# Changes to an antibody Fv at a loop-rich surface of VacJ

The surface under the binder, on VacJ from Marinilabiliales, was made of short helices and adjoining loops, with aromatic side chains lying among charged ones. The binder was an antibody Fv that met it mostly through the heavy-chain CDRs. All structures and binding outcomes here came from computation, and none was measured.

Target sequence: MLNTINRDALIIIPKQPLLDWVNYIYPEAPVTMESLGKHDHGNVYLIPETDHPDDALNYLRKNMELYFETELFDWCTDDKLWPKPLTWELFERWFDYSIQSVVVDMAKGPIMKDEY

Starting design: VH: EVQLVESGGGLVQPGGSLRLSCAASGFTLKNYHMHWVRQAPGKGLEWVAYILSRTGVTSYADSVKGRFTISADTSKNTAYLQMNSLRAEDTAVYYCARNLITPNGGRPRYHAFDFAYWGQGTLVTVSS VL: DIQMTQSPSSLSASVGDRVTITCRASQSISNALAWYQQKPGKAPKLLIYSASTLQSGVPSRFSGSRSGTDFTLTISSLQPEDFATYYCQQALKTPTTFGQGTKVEIK

Predicted starting complex, target first:
Amino acid sequence: MLNTINRDALIIIPKQPLLDWVNYIYPEAPVTMESLGKHDHGNVYLIPETDHPDDALNYLRKNMELYFETELFDWCTDDKLWPKPLTWELFERWFDYSIQSVVVDMAKGPIMKDEY
Amino acid sequence: EVQLVESGGGLVQPGGSLRLSCAASGFTLKNYHMHWVRQAPGKGLEWVAYILSRTGVTSYADSVKGRFTISADTSKNTAYLQMNSLRAEDTAVYYCARNLITPNGGRPRYHAFDFAYWGQGTLVTVSS
Amino acid sequence: DIQMTQSPSSLSASVGDRVTITCRASQSISNALAWYQQKPGKAPKLLIYSASTLQSGVPSRFSGSRSGTDFTLTISSLQPEDFATYYCQQALKTPTTFGQGTKVEIK
Repeated sequence: MLNTINRDALIIIPKQPLLDWVNYIYPEAPVTMESLGKHDHGNVYLIPETDHPDDALNYLRKNMELYFETELFDWCTDDKLWPKPLTWELFERWFDYSIQSVVVDMAKGPIMKDEY
Repeated sequence: EVQLVESGGGLVQPGGSLRLSCAASGFTLKNYHMHWVRQAPGKGLEWVAYILSRTGVTSYADSVKGRFTISADTSKNTAYLQMNSLRAEDTAVYYCARNLITPNGGRPRYHAFDFAYWGQGTLVTVSS
Repeated sequence: DIQMTQSPSSLSASVGDRVTITCRASQSISNALAWYQQKPGKAPKLLIYSASTLQSGVPSRFSGSRSGTDFTLTISSLQPEDFATYYCQQALKTPTTFGQGTKVEIK
């Protein structure tokens, strides 16, 4: 009945500095931490399963630019408006994150990827 | 109601200059990517340039770099395309366009290069 | 620069037909693909953005899909008002580029 998957869940949530940047880009519709909503205010990424929490963090640090760019693109598609350079120090100021090692698939049927 | 109205097109000789205007209403122009897109008679669409006037960020297609200048007068809510050293291949209908912002459930997304609103176009003919 | 190769150049179809137009990017553009409709003498109209999301006010007979760098616009049941030229556009980065267009003619 309960099925775990061979992935960790990386959750990335905006912090105030990211929202300040968003509101600078388009000030006509200000976003606040409250306006993000109570239960859908971060992205979840399925990442390769790791044996230890330190390995999961190292994976994120190694691939940080990819996730930072993905988050920025989600808000604004013009990369000339993105902060530069994209550093780990900046990432930690702009986002909260958590990595969960137990991911249980409670749905029937296979996971579908929306690439088709 | 968002409206974009281009003006300033006409007949000009090669090497000449022309300034196009894009008068915007229904939104504050300085807060959006304003684009120029052109279409030669019977041909497809070619992006020319953009400006985000609140930040001063601009970009140009290689075919017009050094010859065209995009600008805006935010007090008039109007974007401009200054076209210098015009060539026959610059003959086209010139459209201005505004980018797209989607609400995405309280998490708006700024789509800089999706052209949600277009003007009617203004014809520029470069001919001897 | 990212090149967009659109096919076919033109097609003829009857009212009620399912019409498919394809567009291929020369490199990965993720889902940053828009579709436009243009009628003679008029400005283009945005139909679809982000490969598959319908712009507000666009009829549900229009749909978009992606497979890698291949993108498809489908009109499920062609209507007389769908006679137009259709363009794809990579909306990822500058210079943003368009396909050559597909002229759809009603038989």

Binder residues carry H: or L: for the heavy or light chain, and unprefixed residues belong to the target. Numbering runs sequentially along each chain and follows no antibody scheme.

At the start, CDR-H1 lay against Pro27 and Glu28, while CDR-H2 reached Tyr24, Ile25, Asp78, Lys80 and Leu81. The long CDR-H3 covered Tyr26 and the stretch from Phe73 to Asp78. Each mutant was built on, and compared with, the incumbent, the best design up to that point.

## 1. H:L52K + H:G106D

H:L52K + H:G106D was predicted to destabilize the complex severely. H:Leu52 in CDR-H2 had packed against Leu81, and H:Gly106 in CDR-H3 had grazed Val31, Ser35 and Leu36. The mutant could not be placed reliably, so its contacts were unknown. Both changes brought charge beside hydrophobic residues, a plausible cost.

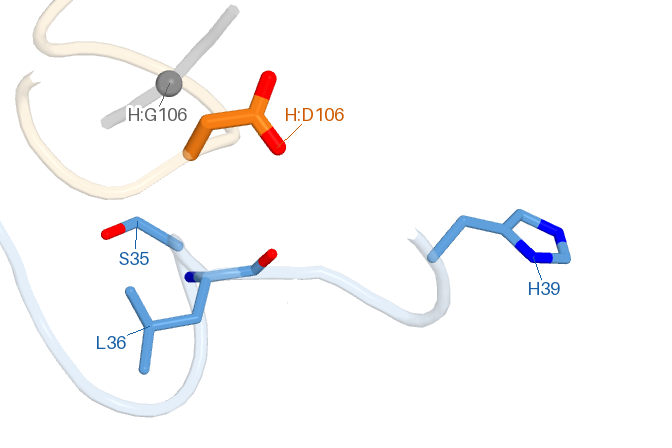
H:G106D is shown with Ser35, Leu36 and His39, with the old side chain gray, the new one orange and target residues blue. In every panel, a dashed line is a polar contact in that particular model; the text follows the consensus of the predictions, so the two can differ.

## 2. H:Y32M + H:Y50H

With H:Y32M + H:Y50H, the modelled interaction got much weaker. H:Tyr32 in CDR-H1 had hydrogen-bonded to Glu28 and packed against it, and H:Tyr50 in CDR-H2 had hydrogen-bonded to Asp78. Methionine and histidine only brushed these partners, and H:His33 also lost its bond to Asp78. Each acid may have needed the reach of a tyrosine hydroxyl.

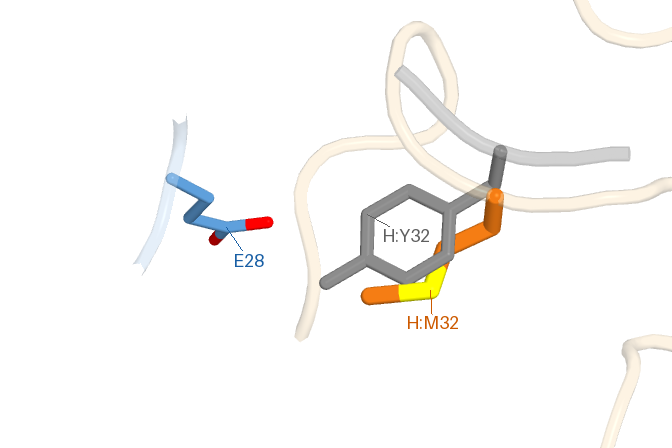
H:Y32M is shown beside Glu28.

## 3. H:Y50K + H:S59G

Predicted affinity was far lower for H:Y50K + H:S59G. H:Lys50 replaced the tyrosine's hydrogen bond to Asp78 with a salt bridge, while glycine at H:59, also in CDR-H2, gave up the serine's bond to Lys80. The new ion pair was not enough. A flexible lysine may have been a poor substitute for a rigid ring, though the lost serine could also have mattered.

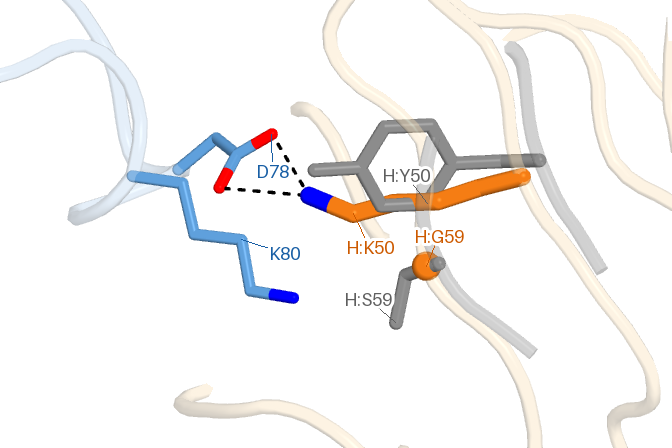
H:Y50K + H:S59G is shown with Asp78 and Lys80.

## 4. H:L52A + H:I101V

H:L52A + H:I101V was computed to be favorable and became the incumbent. Alanine kept little of the leucine's contact with Leu81, and H:Val101 in CDR-H3 packed on Tyr26 as isoleucine had. The gains came elsewhere: H:Tyr32 hydrogen-bonded to Tyr26, H:Arg107 packed on Leu36, and L:Thr94 bonded to Lys80. Trimming these side chains perhaps let the loops settle differently.

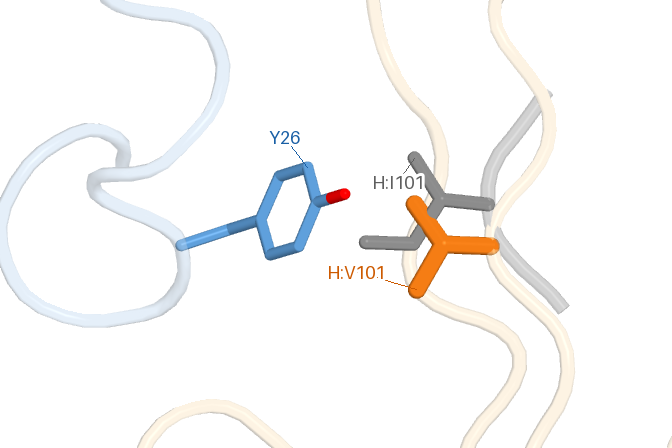
H:I101V is shown next to Tyr26.

## 5. H:Y50R + H:F113L

For H:Y50R + H:F113L, the modelled interaction became far weaker. Both original rings had met Asp78, H:Tyr50 through a hydrogen bond and H:Phe113 in CDR-H3 through packing. No dependable pose emerged. As with lysine, offering this acid a positive charge from H:50 did not yield a better design.

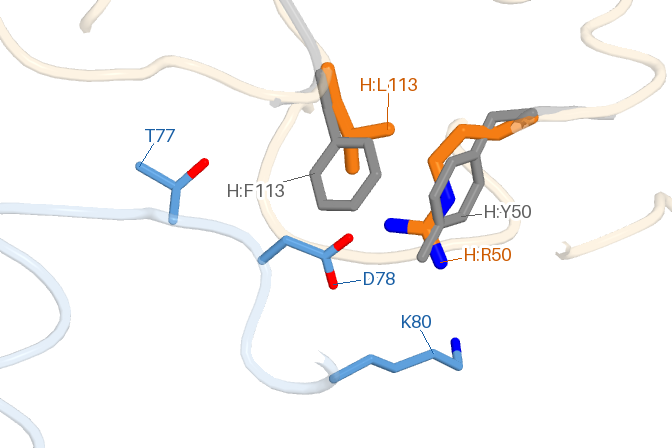
H:Y50R + H:F113L is shown with Thr77, Asp78 and Lys80, the mutant laid onto the earlier design's pose.

## 6. H:Y32E + H:F113Q

The pair H:Y32E + H:F113Q was computed to be highly unfavorable. H:Tyr32 had been packing against and hydrogen-bonding to both Tyr26 and Glu28, and H:Phe113 had rested on Asp78. The mutant's placement was too uncertain to give contacts. Repulsion between H:Glu32 and Glu28 was one possible cause, and the loss of the rings another.

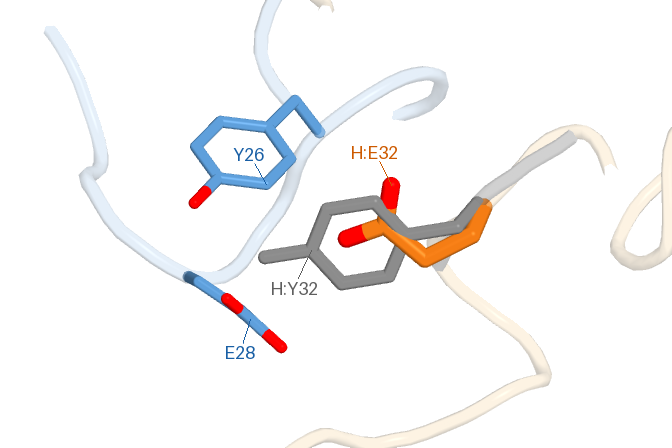
H:Y32E is shown with Tyr26 and Glu28, the mutant superposed on the earlier design's pose.

## 7. H:Y110I + L:T94D

H:Y110I + L:T94D was predicted to stabilize the complex, and both changes were carried forward. H:Ile110 in CDR-H3 preserved the tyrosine's packing on Ile25, Tyr26 and Cys76 and its backbone pairing with Trp75 and Thr77, adding a further backbone bond to Thr77. This hydrophobic patch evidently did not require a ring. In CDR-L3, L:Asp94 turned a hydrogen bond to Lys80 into a salt bridge. Either change could have supplied the gain.

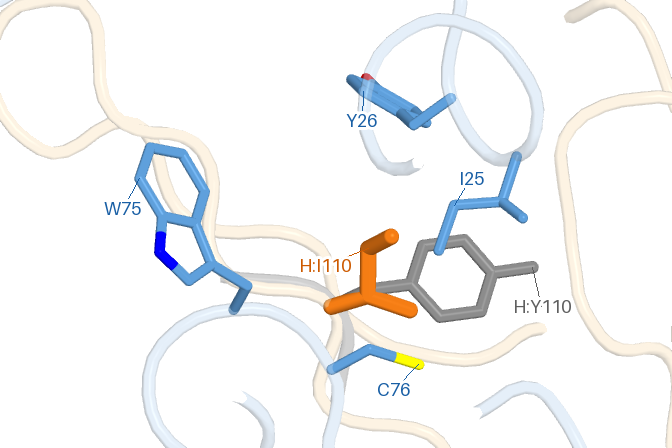
H:Y110I is shown among Ile25, Tyr26, Trp75 and Cys76.

## 8. H:V101W + H:F113E

Predicted affinity fell steeply with H:V101W + H:F113E. H:Val101 had packed on Tyr26, whereas H:Phe113 by now only skimmed Thr77. The model found no trustworthy arrangement for the mutant. Tryptophan may have overfilled a space that accepted valine or isoleucine, and glutamate may have been unwelcome near Asp78.

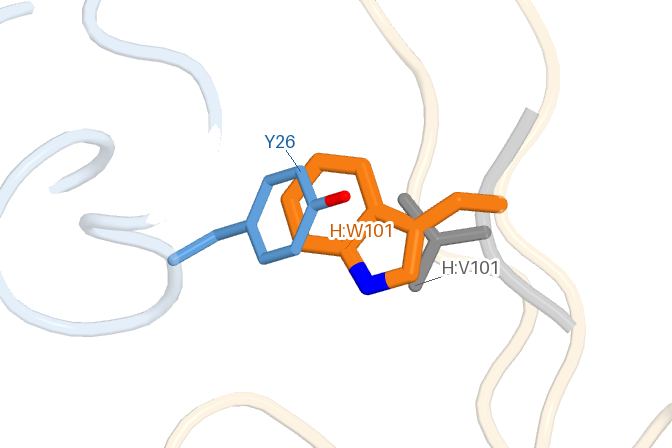
H:V101W is shown beside Tyr26.

## 9. H:R109I + H:I110V

The modelled interaction got weaker with H:R109I + H:I110V. H:Arg109 in CDR-H3 had packed on Phe73 and Asp74 and hydrogen-bonded to their backbone, which isoleucine's side chain cannot do, and H:Ile109 made only glancing contact. H:Val110 retained the backbone pairing but no longer packed on Ile25. Both replacements seemed too short for their sites.

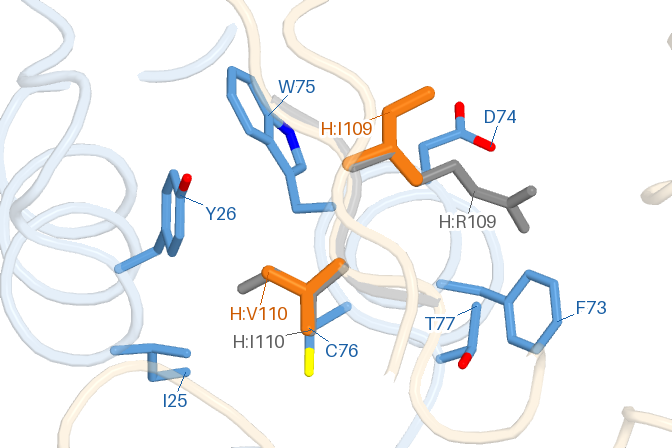
H:R109I + H:I110V is shown with Ile25, Tyr26 and Phe73 through Thr77.

## 10. H:N31H + H:F113H

H:N31H + H:F113H gave a much lower predicted affinity. Like the asparagine, H:His31 in CDR-H1 packed on Pro27 and Glu28 and hydrogen-bonded to Glu28. H:His113 stayed as marginal at Thr77 as phenylalanine had been. Although H:Arg107 lost its hold on Leu36 and His41, the contacts did not explain so large a drop.

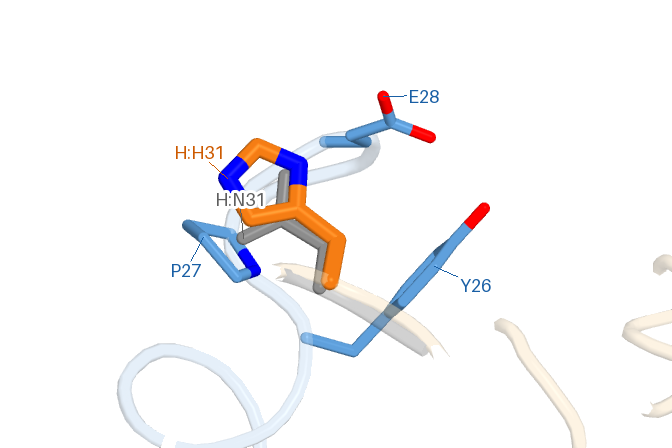
H:N31H is shown with Tyr26, Pro27 and Glu28.

## 11. H:N31I + H:I110S

Combining H:N31I + H:I110S was predicted to destabilize the complex greatly. H:Ile31 kept the packing but could not hydrogen-bond to Glu28. H:Ser110 held the backbone pairing and bonded to Tyr26, yet lost Ile25 and Cys76, while H:Tyr32 and H:Val101 came away from Tyr26. Together with the valine mutant, this suggested that H:110 needed enough bulk to reach Ile25.

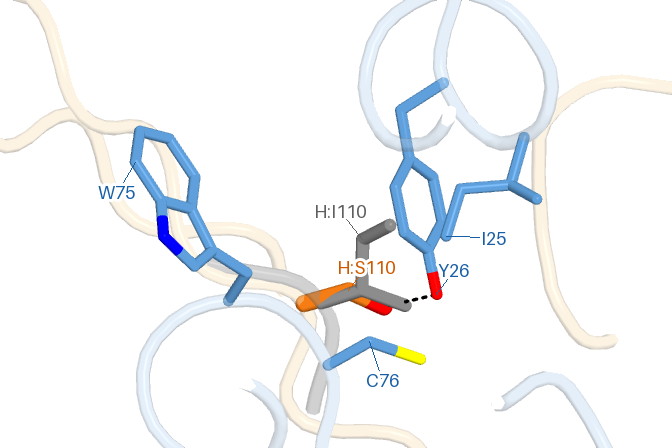
H:I110S is shown among Ile25, Tyr26, Trp75 and Cys76.

## 12. H:G105M + H:R107G

H:G105M + H:R107G left predicted affinity essentially unchanged, and the incumbent stayed. Within CDR-H3, glycine at H:107 gave up the arginine's packing on Leu36, His41 and Trp75 and its bond to the His41 backbone. H:Met105 packed on Asp40, where glycine had merely brushed Ser35. The gain may have offset the loss, or neither mattered much.

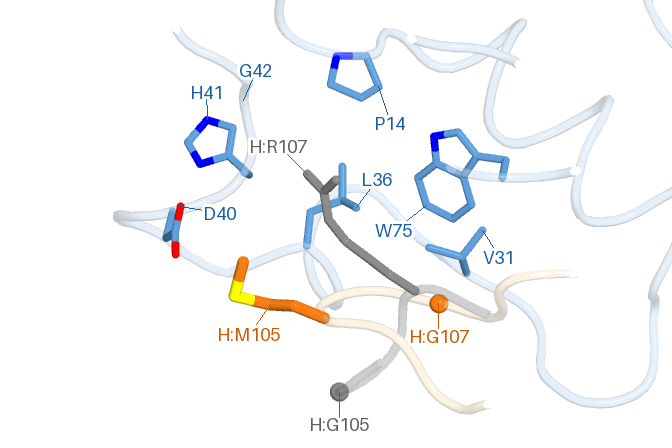
H:G105M + H:R107G is shown with nearby residues including Leu36, Asp40, His41 and Trp75.

## 13. H:Y50A + H:A52S

H:Y50A + H:A52S was computed to be unfavorable. H:Ala50 had no lasting contact with the target, forfeiting the hydrogen bond and packing at Asp78. H:Ser52 packed on Leu81, as alanine did in the incumbent. The missing tyrosine was the likelier cause, consistent with the other mutants at H:50.

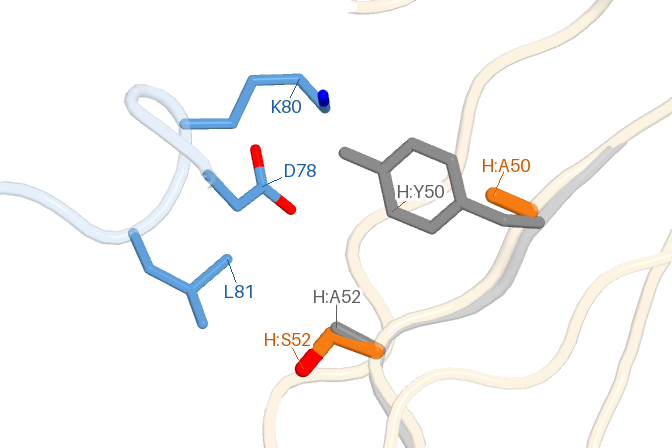
H:Y50A + H:A52S is shown with Asp78, Lys80 and Leu81.

## 14. H:Y32N + H:R107K

The modelled interaction weakened sharply for H:Y32N + H:R107K. H:Asn32 scarcely reached Tyr26 and lost Glu28, while H:Lys107 kept only the packing on Trp75. Since removing H:Arg107 had been tolerated alongside H:Met105, suspicion fell more on the loss of H:Tyr32, though the changes were not separated.

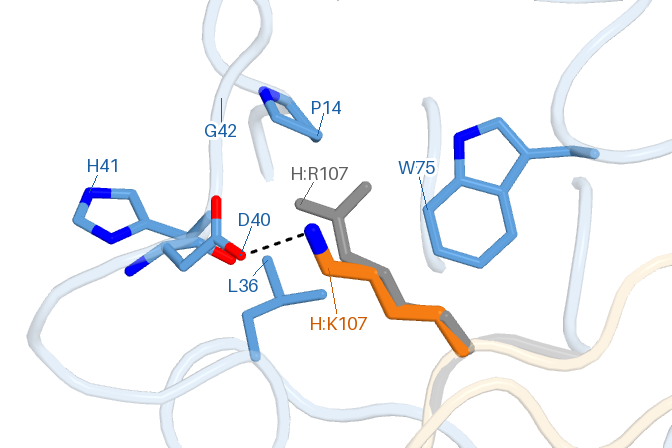
H:R107K is shown with nearby residues including Leu36, Asp40, His41 and Trp75.

## 15. H:A52H + H:G105R

Predicted affinity was higher with H:A52H + H:G105R, which became the incumbent. H:His52 kept the packing on Leu81, added packing on Ile25 and hydrogen-bonded to that residue's backbone. H:Arg105, in place of a nearly idle glycine, formed salt bridges with Asp40 and Asp74 and hydrogen bonds to Asn43 and the Gly42 backbone. H:Asn104 and H:Arg107 also engaged Asp74, although H:Arg107 stopped packing on Leu36 and His41. A long cationic side chain appeared to suit this acidic patch, but the histidine may have shared in the gain.

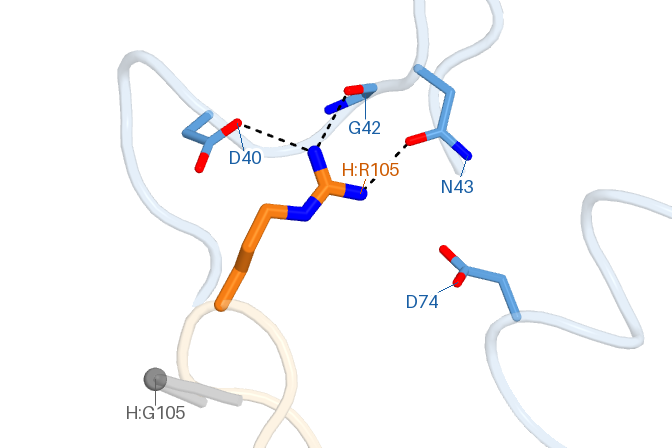
H:G105R is shown with Asp40, Gly42, Asn43 and Asp74, the old binder laid onto the new pose.

## What this target wants from a binder

The best design carried H:L52H + H:I101V + H:G105R + H:Y110I + L:T94D. Its interface was modelled with confidence, and its predicted affinity was far higher than that of the start.

Final design: VH: EVQLVESGGGLVQPGGSLRLSCAASGFTLKNYHMHWVRQAPGKGLEWVAYIHSRTGVTSYADSVKGRFTISADTSKNTAYLQMNSLRAEDTAVYYCARNLVTPNRGRPRIHAFDFAYWGQGTLVTVSS VL: DIQMTQSPSSLSASVGDRVTITCRASQSISNALAWYQQKPGKAPKLLIYSASTLQSGVPSRFSGSRSGTDFTLTISSLQPEDFATYYCQQALKDPTTFGQGTKVEIK

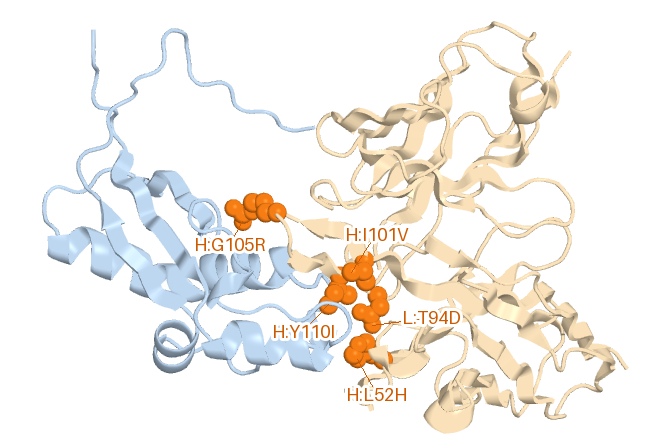
The whole final complex is shown with the target pale blue, the binder pale orange and side chains that differ from the start as orange spheres.

Because changes came in pairs, preferences at single positions remained inferences. Around Ile25, Tyr26 and Cys76, the predictions favored fitted hydrophobic packing: compact valine at H:101 and isoleucine at H:110, whose backbone paired with Trp75 and Thr77. They favored keeping H:Asn31 and H:Tyr32 as hydrogen-bond donors to Glu28, H:Tyr50 and H:Phe113 at Asp78, and H:Arg109 along Phe73 and Asp74.

The improved designs also placed arginine at H:105 between Asp40 and Asp74, histidine at H:52 against Ile25 and Leu81, and aspartate at L:94 opposite Lys80, despite its closeness to Asp78.

The predictions argued against replacing H:Tyr32, H:Tyr50 or H:Phe113, since every mutant that did so fared worse, even one that gained a salt bridge to Asp78. They also disfavored mutants with tryptophan at H:101, a side chain at H:110 too short to reach Ile25, or new charges beside Leu36 and Leu81.